The target is an HTH LytTR-type domain-containing protein from Bacteroidota.

Target sequence: MKENLSDTFNITHLEASTNYTIFHFKDGHKEIHAYTLKKYEKEFSQTKAFSRIHRRFLVNRDFIASHNESEVLLYSGKRLPLARRRRL

Starting nanobody, numbered sequentially along the chain: EVQLVESGGGLVQPGGSLRLSCAASGFTFSNRHMGWFRQAPGQEREFVALITRVSGLADYEDSAKGRFTISRDNAKNTVYLQMNSLKPEDTGVYFCAAVVNPLNPRESVRYWGQGTQVTVSS

Backbone model:
Amino acid sequence: MKENLSDTFNITHLEASTNYTIFHFKDGHKEIHAYTLKKYEKEFSQTKAFSRIHRRFLVNRDFIASHNESEVLLYSGKRLPLARRRRL
Amino acid sequence: EVQLVESGGGLVQPGGSLRLSCAASGFTFSNRHMGWFRQAPGQEREFVALITRVSGLADYEDSAKGRFTISRDNAKNTVYLQMNSLKPEDTGVYFCAAVVNPLNPRESVRYWGQGTQVTVSS
């Protein structure tokens, strides 16, 4: 089943956890979903918002406050690793 | 010099529609979250709507959901607010805003427009 894309504004980033994915929301809550990050990267590929920044993280670019060559800072204050082969 | 110039305000009957426009200049429009706020007499400025810089996703205050639509045209450096099913409670001065942090829009407005009056009255 296809994810409802109207809710993507509420998602700040996705995090890989073994064989499932943690959805992180802008209000701080989390949801655990049964599929891998790769599946969700494909599912969200039609929106311009999400970028794969690391093998473990898919980030909503609308919530990026800043970045440097090795990390991304979100408006929430979280710092996520940026793999050297990834672009923003 | 940064300018945000609103237009499209006016007098309308309850149930009617208006489309507000905001022409922006003096900054890189496509790199900025944009929003609309309103202020009734004697009240604080209230958040109405936000549209994000990268994906163009929209967020709305509760009473605007289903009635208002924010949109942007980056080629024209313009943000719009389509307001349908207008109610007397929507009356106020509507301000265009350039927003830094979409998690806290009101606290992070970088630039304000001058405002356009919207009056919903029979």

All structures and outcomes here are computed rather than measured, with the effect of each change inferred from how favorably a structure prediction rates the interface.

The first variant, N101L in the nanobody's CDR3, is predicted to impair binding severely. In the starting design, N101 rests against Y75 in a target loop, but with leucine the nanobody cannot be placed reliably. The two side chains are similar in size, so the polar amide may be what matters, perhaps for the shape of CDR3. The starting sequence remains the working design.

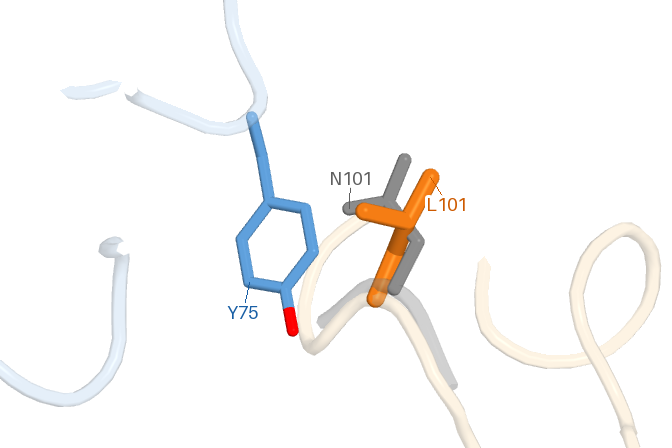
N101L beside target Y75, with the old side chain in gray, the new one in orange and target residues in blue. These views use one predicted model apiece and draw its polar contacts as dashes; the description keeps to bonds found in a majority of the models.

L50F, in CDR2, is predicted to be tolerated, leaving binding about the same. The leucine lies against F9 on a target helix, whereas the phenylalanine finds no consistent partner. This suggests that the contact contributes little, and the change is not carried forward.

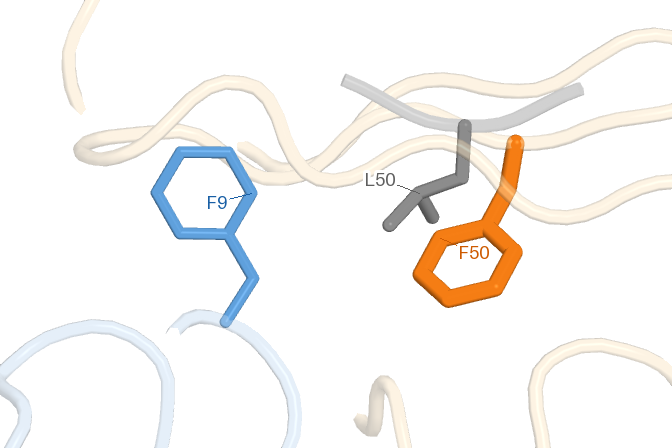
L50F shown with target F9.

In CDR3, P102H is predicted to be highly damaging. The proline sits against the aromatic rings of target F63 and Y75, and no dependable complex emerges once it is replaced. Histidine is larger, more polar and less restrictive of the backbone, so it may disturb both the packing and the loop conformation. Proline is kept.

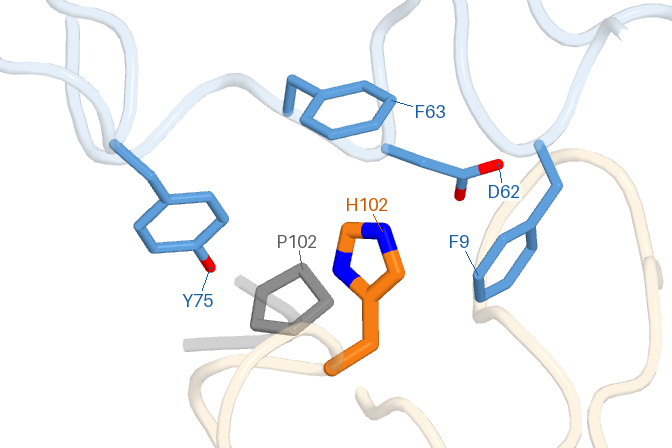
P102H with target F9, D62, F63 and Y75.

The CDR2 change S55G is predicted to improve binding. Serine touches target A49 and hydrogen bonds to target D62 through both its side chain and its backbone, while glycine keeps only the backbone bond. Nearby, binder V54 takes up contact with A49, and binder R53 loses its hydrogen bond to the backbone of target R61. The contacts alone do not explain the gain, though glycine's flexibility may let the loop settle around D62 with less strain. S55G enters the working design.

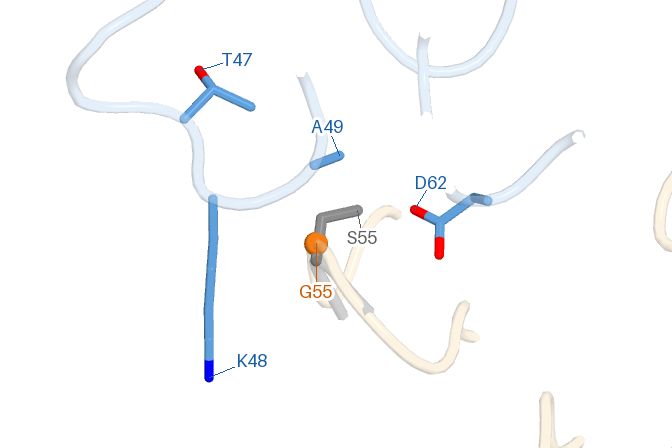
S55G with target T47, K48, A49 and D62.

On this background, L103R in CDR3 is predicted to impair binding sharply. Leucine packs against target K26, F63, Y75 and S76. Arginine still meets F63 and S76 and adds a hydrogen bond to the K26 backbone, but gives up the packing against K26 and Y75. A positive charge is probably a poor match for a partly aromatic patch bordered by a lysine, and the variant is set aside.

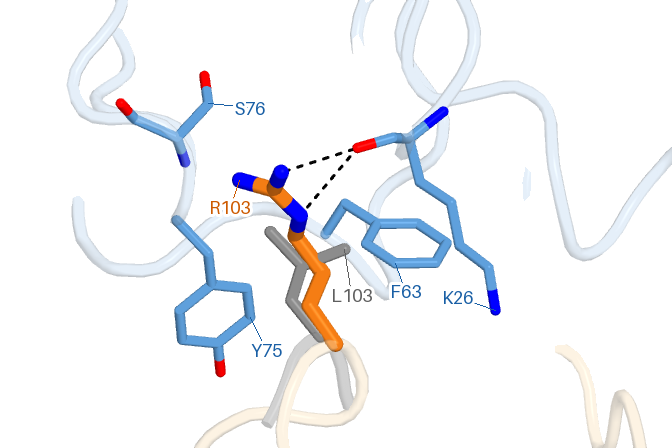
L103R with target K26, F63, Y75 and S76.

N101I is predicted to be very damaging. The asparagine's contact with target Y75 gives way to a complex too uncertain to interpret, as it did with leucine. Together, the two variants suggest that an aliphatic side chain cannot stand in for the amide, even next to an aromatic ring. N101 stays.

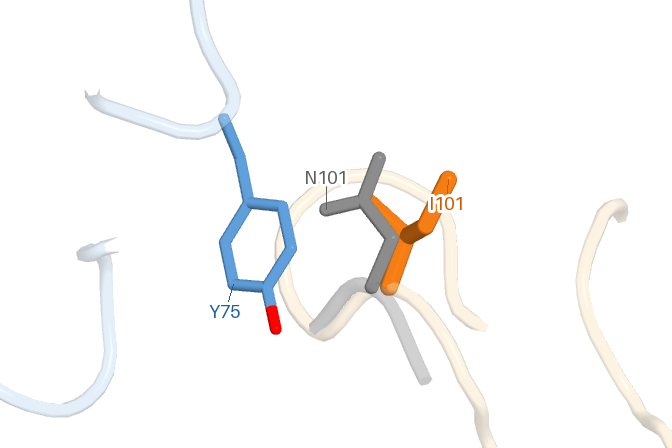
N101I beside target Y75.

Changing CDR1 with H33F is predicted to impair binding greatly. The histidine lies against target D62 and hydrogen bonds to its backbone, whereas the variant has no well-defined position on the target. Phenylalanine is larger and has no ring nitrogens, so either size or lost polarity could be responsible. The working design retains histidine.

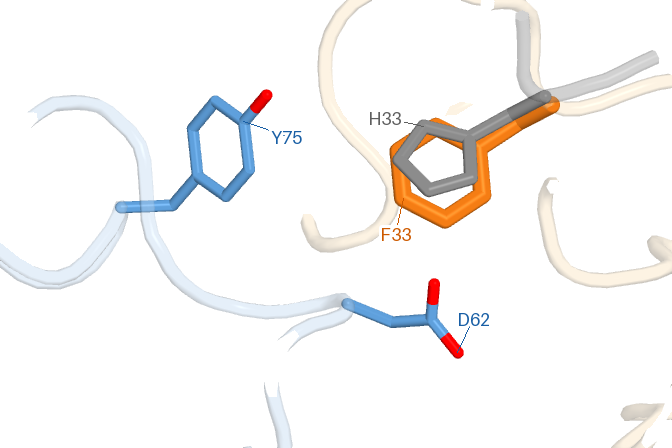
H33F with target D62 and Y75.

D59L, in CDR2, is predicted to be strongly damaging. The aspartate contacts target F9 and forms a salt bridge with target K26, while leucine only grazes that lysine. Binder L50 and L57 also lose their contacts with target F9 and T8, respectively, although binder R53 regains its bond to the target R61 backbone. A small, charged side chain seems to suit this position better than a hydrophobic one, and D59 is kept.

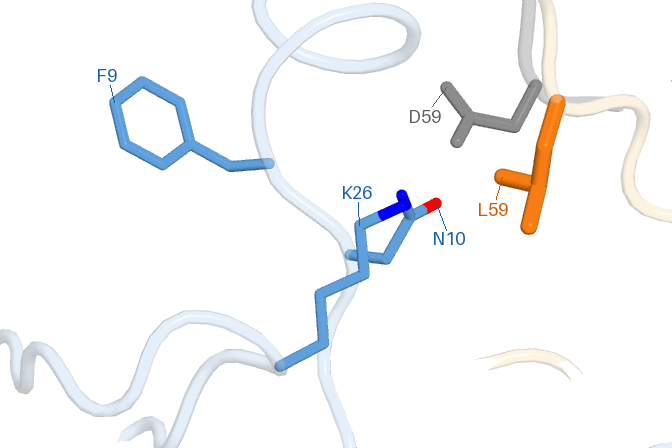
D59L with target F9, N10 and K26.

Elsewhere in CDR2, T52Y is predicted to impair binding. Threonine fits against target F9 and D62 and hydrogen bonds to the latter. Tyrosine instead bonds to target K26 and packs against target D62 and F63. The bond from binder R53 to the target R61 backbone returns, but binder H33 loses its bond to the D62 backbone, and binder L50 and L57 part from target F9 and T8, respectively. The large ring appears to fit only by unsettling its neighbors, so threonine remains.

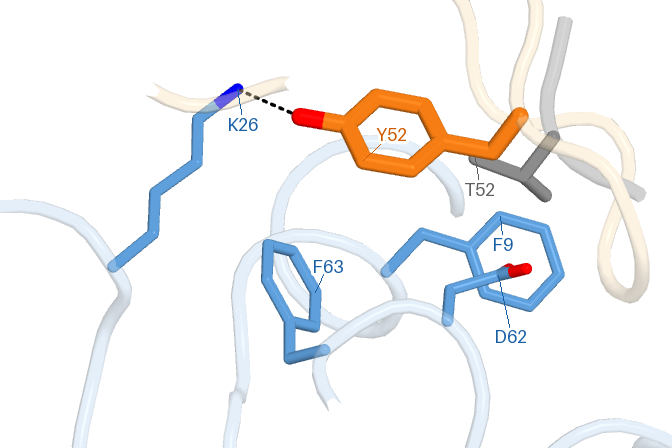
T52Y with target F9, K26, D62 and F63.

At the same position, T52H is predicted to be severely damaging and is not adopted. No reliable arrangement is found to compare with threonine's contacts to target F9 and D62. Since both histidine and tyrosine can form hydrogen bonds, the likely requirement is a compact side chain that holds its hydroxyl close to D62.

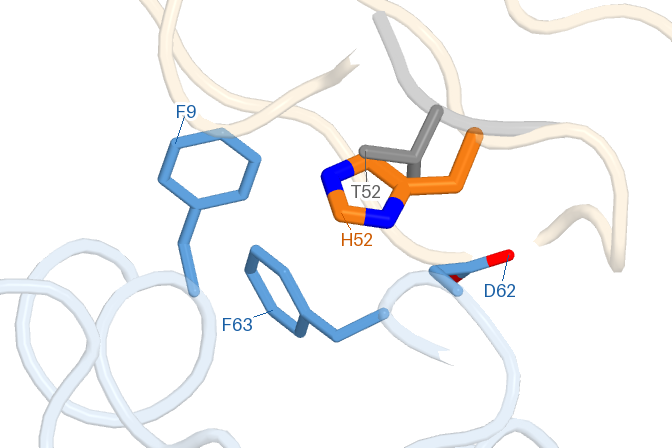
T52H with target F9, D62 and F63.

L103Y, in CDR3, is predicted to be advantageous. Tyrosine preserves leucine's packing against target K26, F63 and Y75, leaves target S76 and reaches target F9. It also hydrogen bonds to the F9 backbone and to N60 on a target strand. Elsewhere, binder H33 loses its bond to the target D62 backbone, binder L50 separates from F9, and contact with target A49 passes from binder V54 to L57. A ring that suits the aromatic patch, tipped by a hydroxyl that finds polar partners, plausibly outweighs these losses. The working design becomes S55G+L103Y.

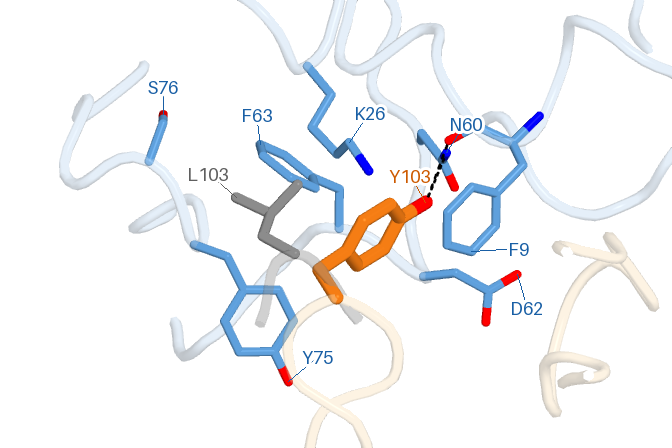
L103Y with target F9, K26, N60, D62, F63, Y75 and S76.

Repeated with Y103 in place, T52H is again predicted to impair binding severely. Threonine still touches target F9 and bonds to target D62 in the working design, and the histidine variant again has no trustworthy placement. The apparent need for a small residue persists, and T52 is kept.

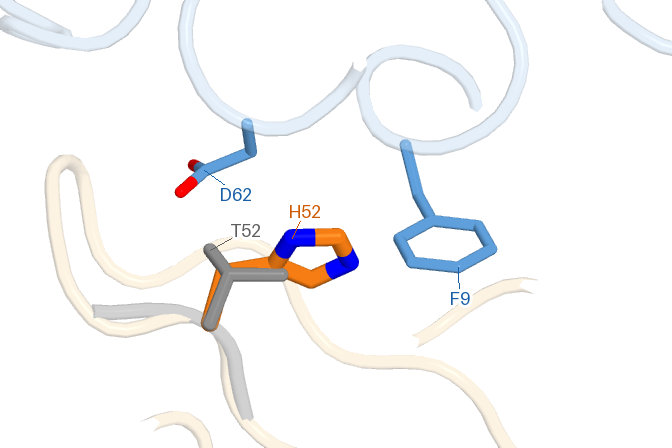
T52H laid onto the earlier design's pose, with target F9 and D62.

The CDR2 variant D59M is predicted to be highly damaging and is discarded. In this working design the aspartate contacts target F9 without a salt bridge to target K26, and methionine leaves the binding mode unresolved. Loss of that bridge therefore cannot fully explain the position's sensitivity, which may reflect longer-range electrostatics or the local structure of the nanobody.

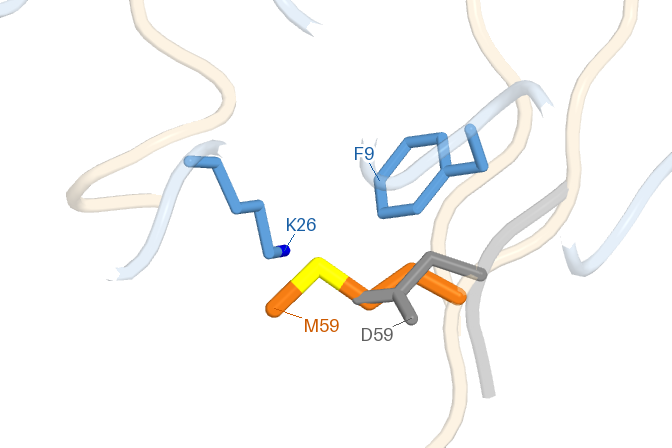
D59M with target F9 and K26.

V54I, also in CDR2, is predicted to improve binding. Like valine, isoleucine packs against R61 and D62 on a target helix and bonds to D62 through its backbone, but it also reaches K48 in a target loop. The extra carbon probably extends the packing while preserving the β-branched shape. The change is carried forward, giving V54I+S55G+L103Y.

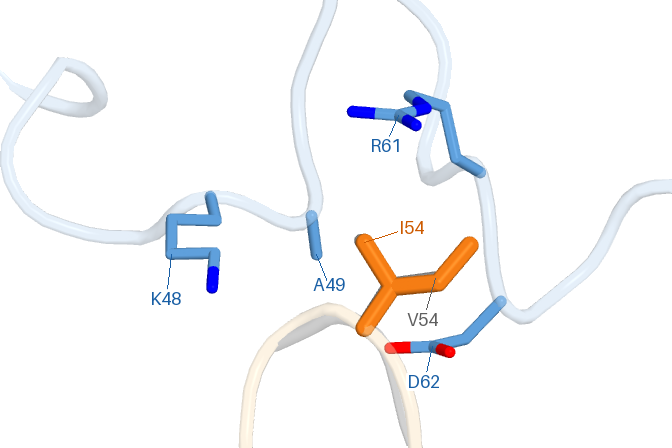
V54I with target K48, A49, R61 and D62.

When D59M is made alongside I54, it is once more predicted to impair binding greatly. Here the complex can be interpreted: methionine keeps the aspartate's contact with target F9 and adds target F63. Binder R53 gains a backbone hydrogen bond to target D62, and binder I54 and P102 reach target A49 and F63, respectively. However, binder T52 leaves F9, binder L57 leaves A49, and binder Y103 loses its bond to the F9 backbone. The added contacts apparently cannot make up for the disturbance around F9, so aspartate stays.

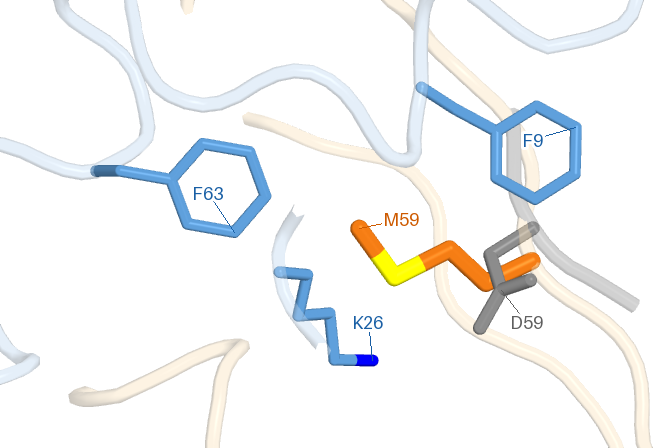
D59M with target F9, K26 and F63.

Y103F, which removes only the tyrosine hydroxyl, is predicted to be damaging. The ring still meets target K26, F63 and Y75 and now touches target T12 and S76, but it loses the packing against target F9 and the hydrogen bonds to the F9 backbone and target N60. Binder P102 gains contact with F63, and binder I54 replaces L57 against target A49. The comparison supports a role for the hydroxyl, probably in anchoring the ring, and tyrosine is retained.

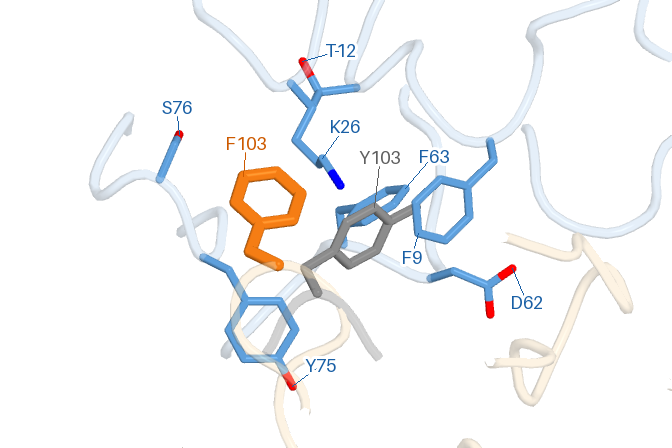
Y103F with target F9, T12, K26, D62, F63, Y75 and S76.

Back in CDR2, I54R is predicted to impair binding drastically. Isoleucine lies against target K48, R61 and D62, whereas the arginine variant yields no credible complex. A long, positively charged side chain may be repelled by K48 and R61 or may simply not fit between them. The working design is unchanged.

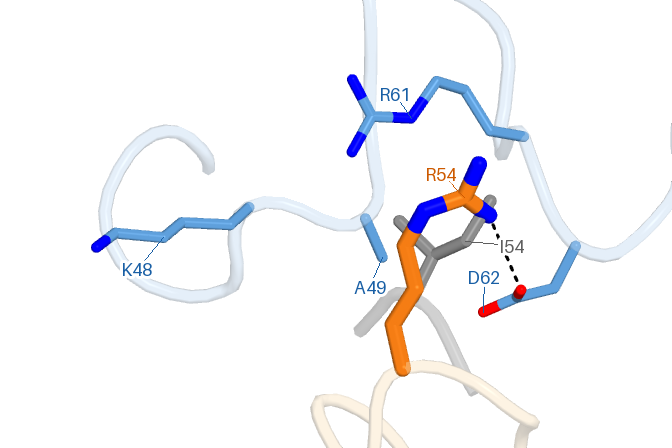
I54R with target K48, A49, R61 and D62.

The best design overall is V54I+S55G+L103Y. It is predicted to bind far better than the starting nanobody, although confidence in its modelled interface is only moderate.

Final sequence: EVQLVESGGGLVQPGGSLRLSCAASGFTFSNRHMGWFRQAPGQEREFVALITRIGGLADYEDSAKGRFTISRDNAKNTVYLQMNSLKPEDTGVYFCAAVVNPYNPRESVRYWGQGTQVTVSS

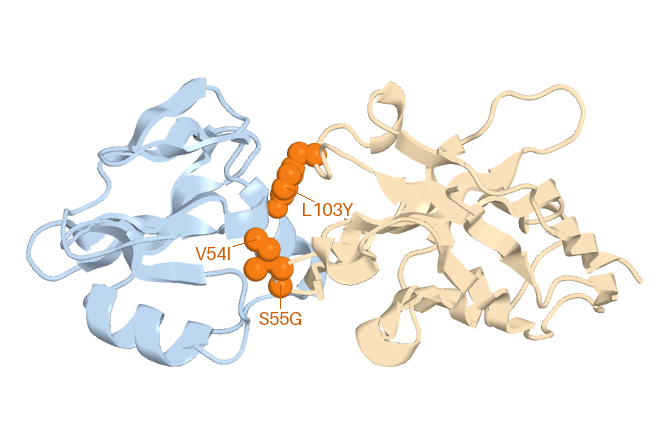
The whole final complex, with the target in pale blue, the nanobody in pale orange and the side chains that differ from the start as orange spheres.

Against this target, the predictions favor a binder that surrounds target D62 with CDR2 and covers the aromatic target residues F9, F63 and Y75 with CDR3. In CDR2, this means a compact, hydroxyl-bearing T52, a branched hydrophobic I54 and a glycine at 55, all hydrogen bonded to D62 through side chain or backbone, with L57 and an acidic D59 lying against target F9. In CDR3, position 103 is best served by tyrosine, whose ring packs while its hydroxyl appears to engage target N60 and the F9 backbone. Binder N101 and P102 are best kept against target Y75, as is binder H33 against D62, whereas position 50 accepts leucine or phenylalanine. The predictions disfavor bulky rings at binder position 52, arginine at 54 or 103, hydrophobic replacements at 59 or 101, phenylalanine at 33 and histidine at 102.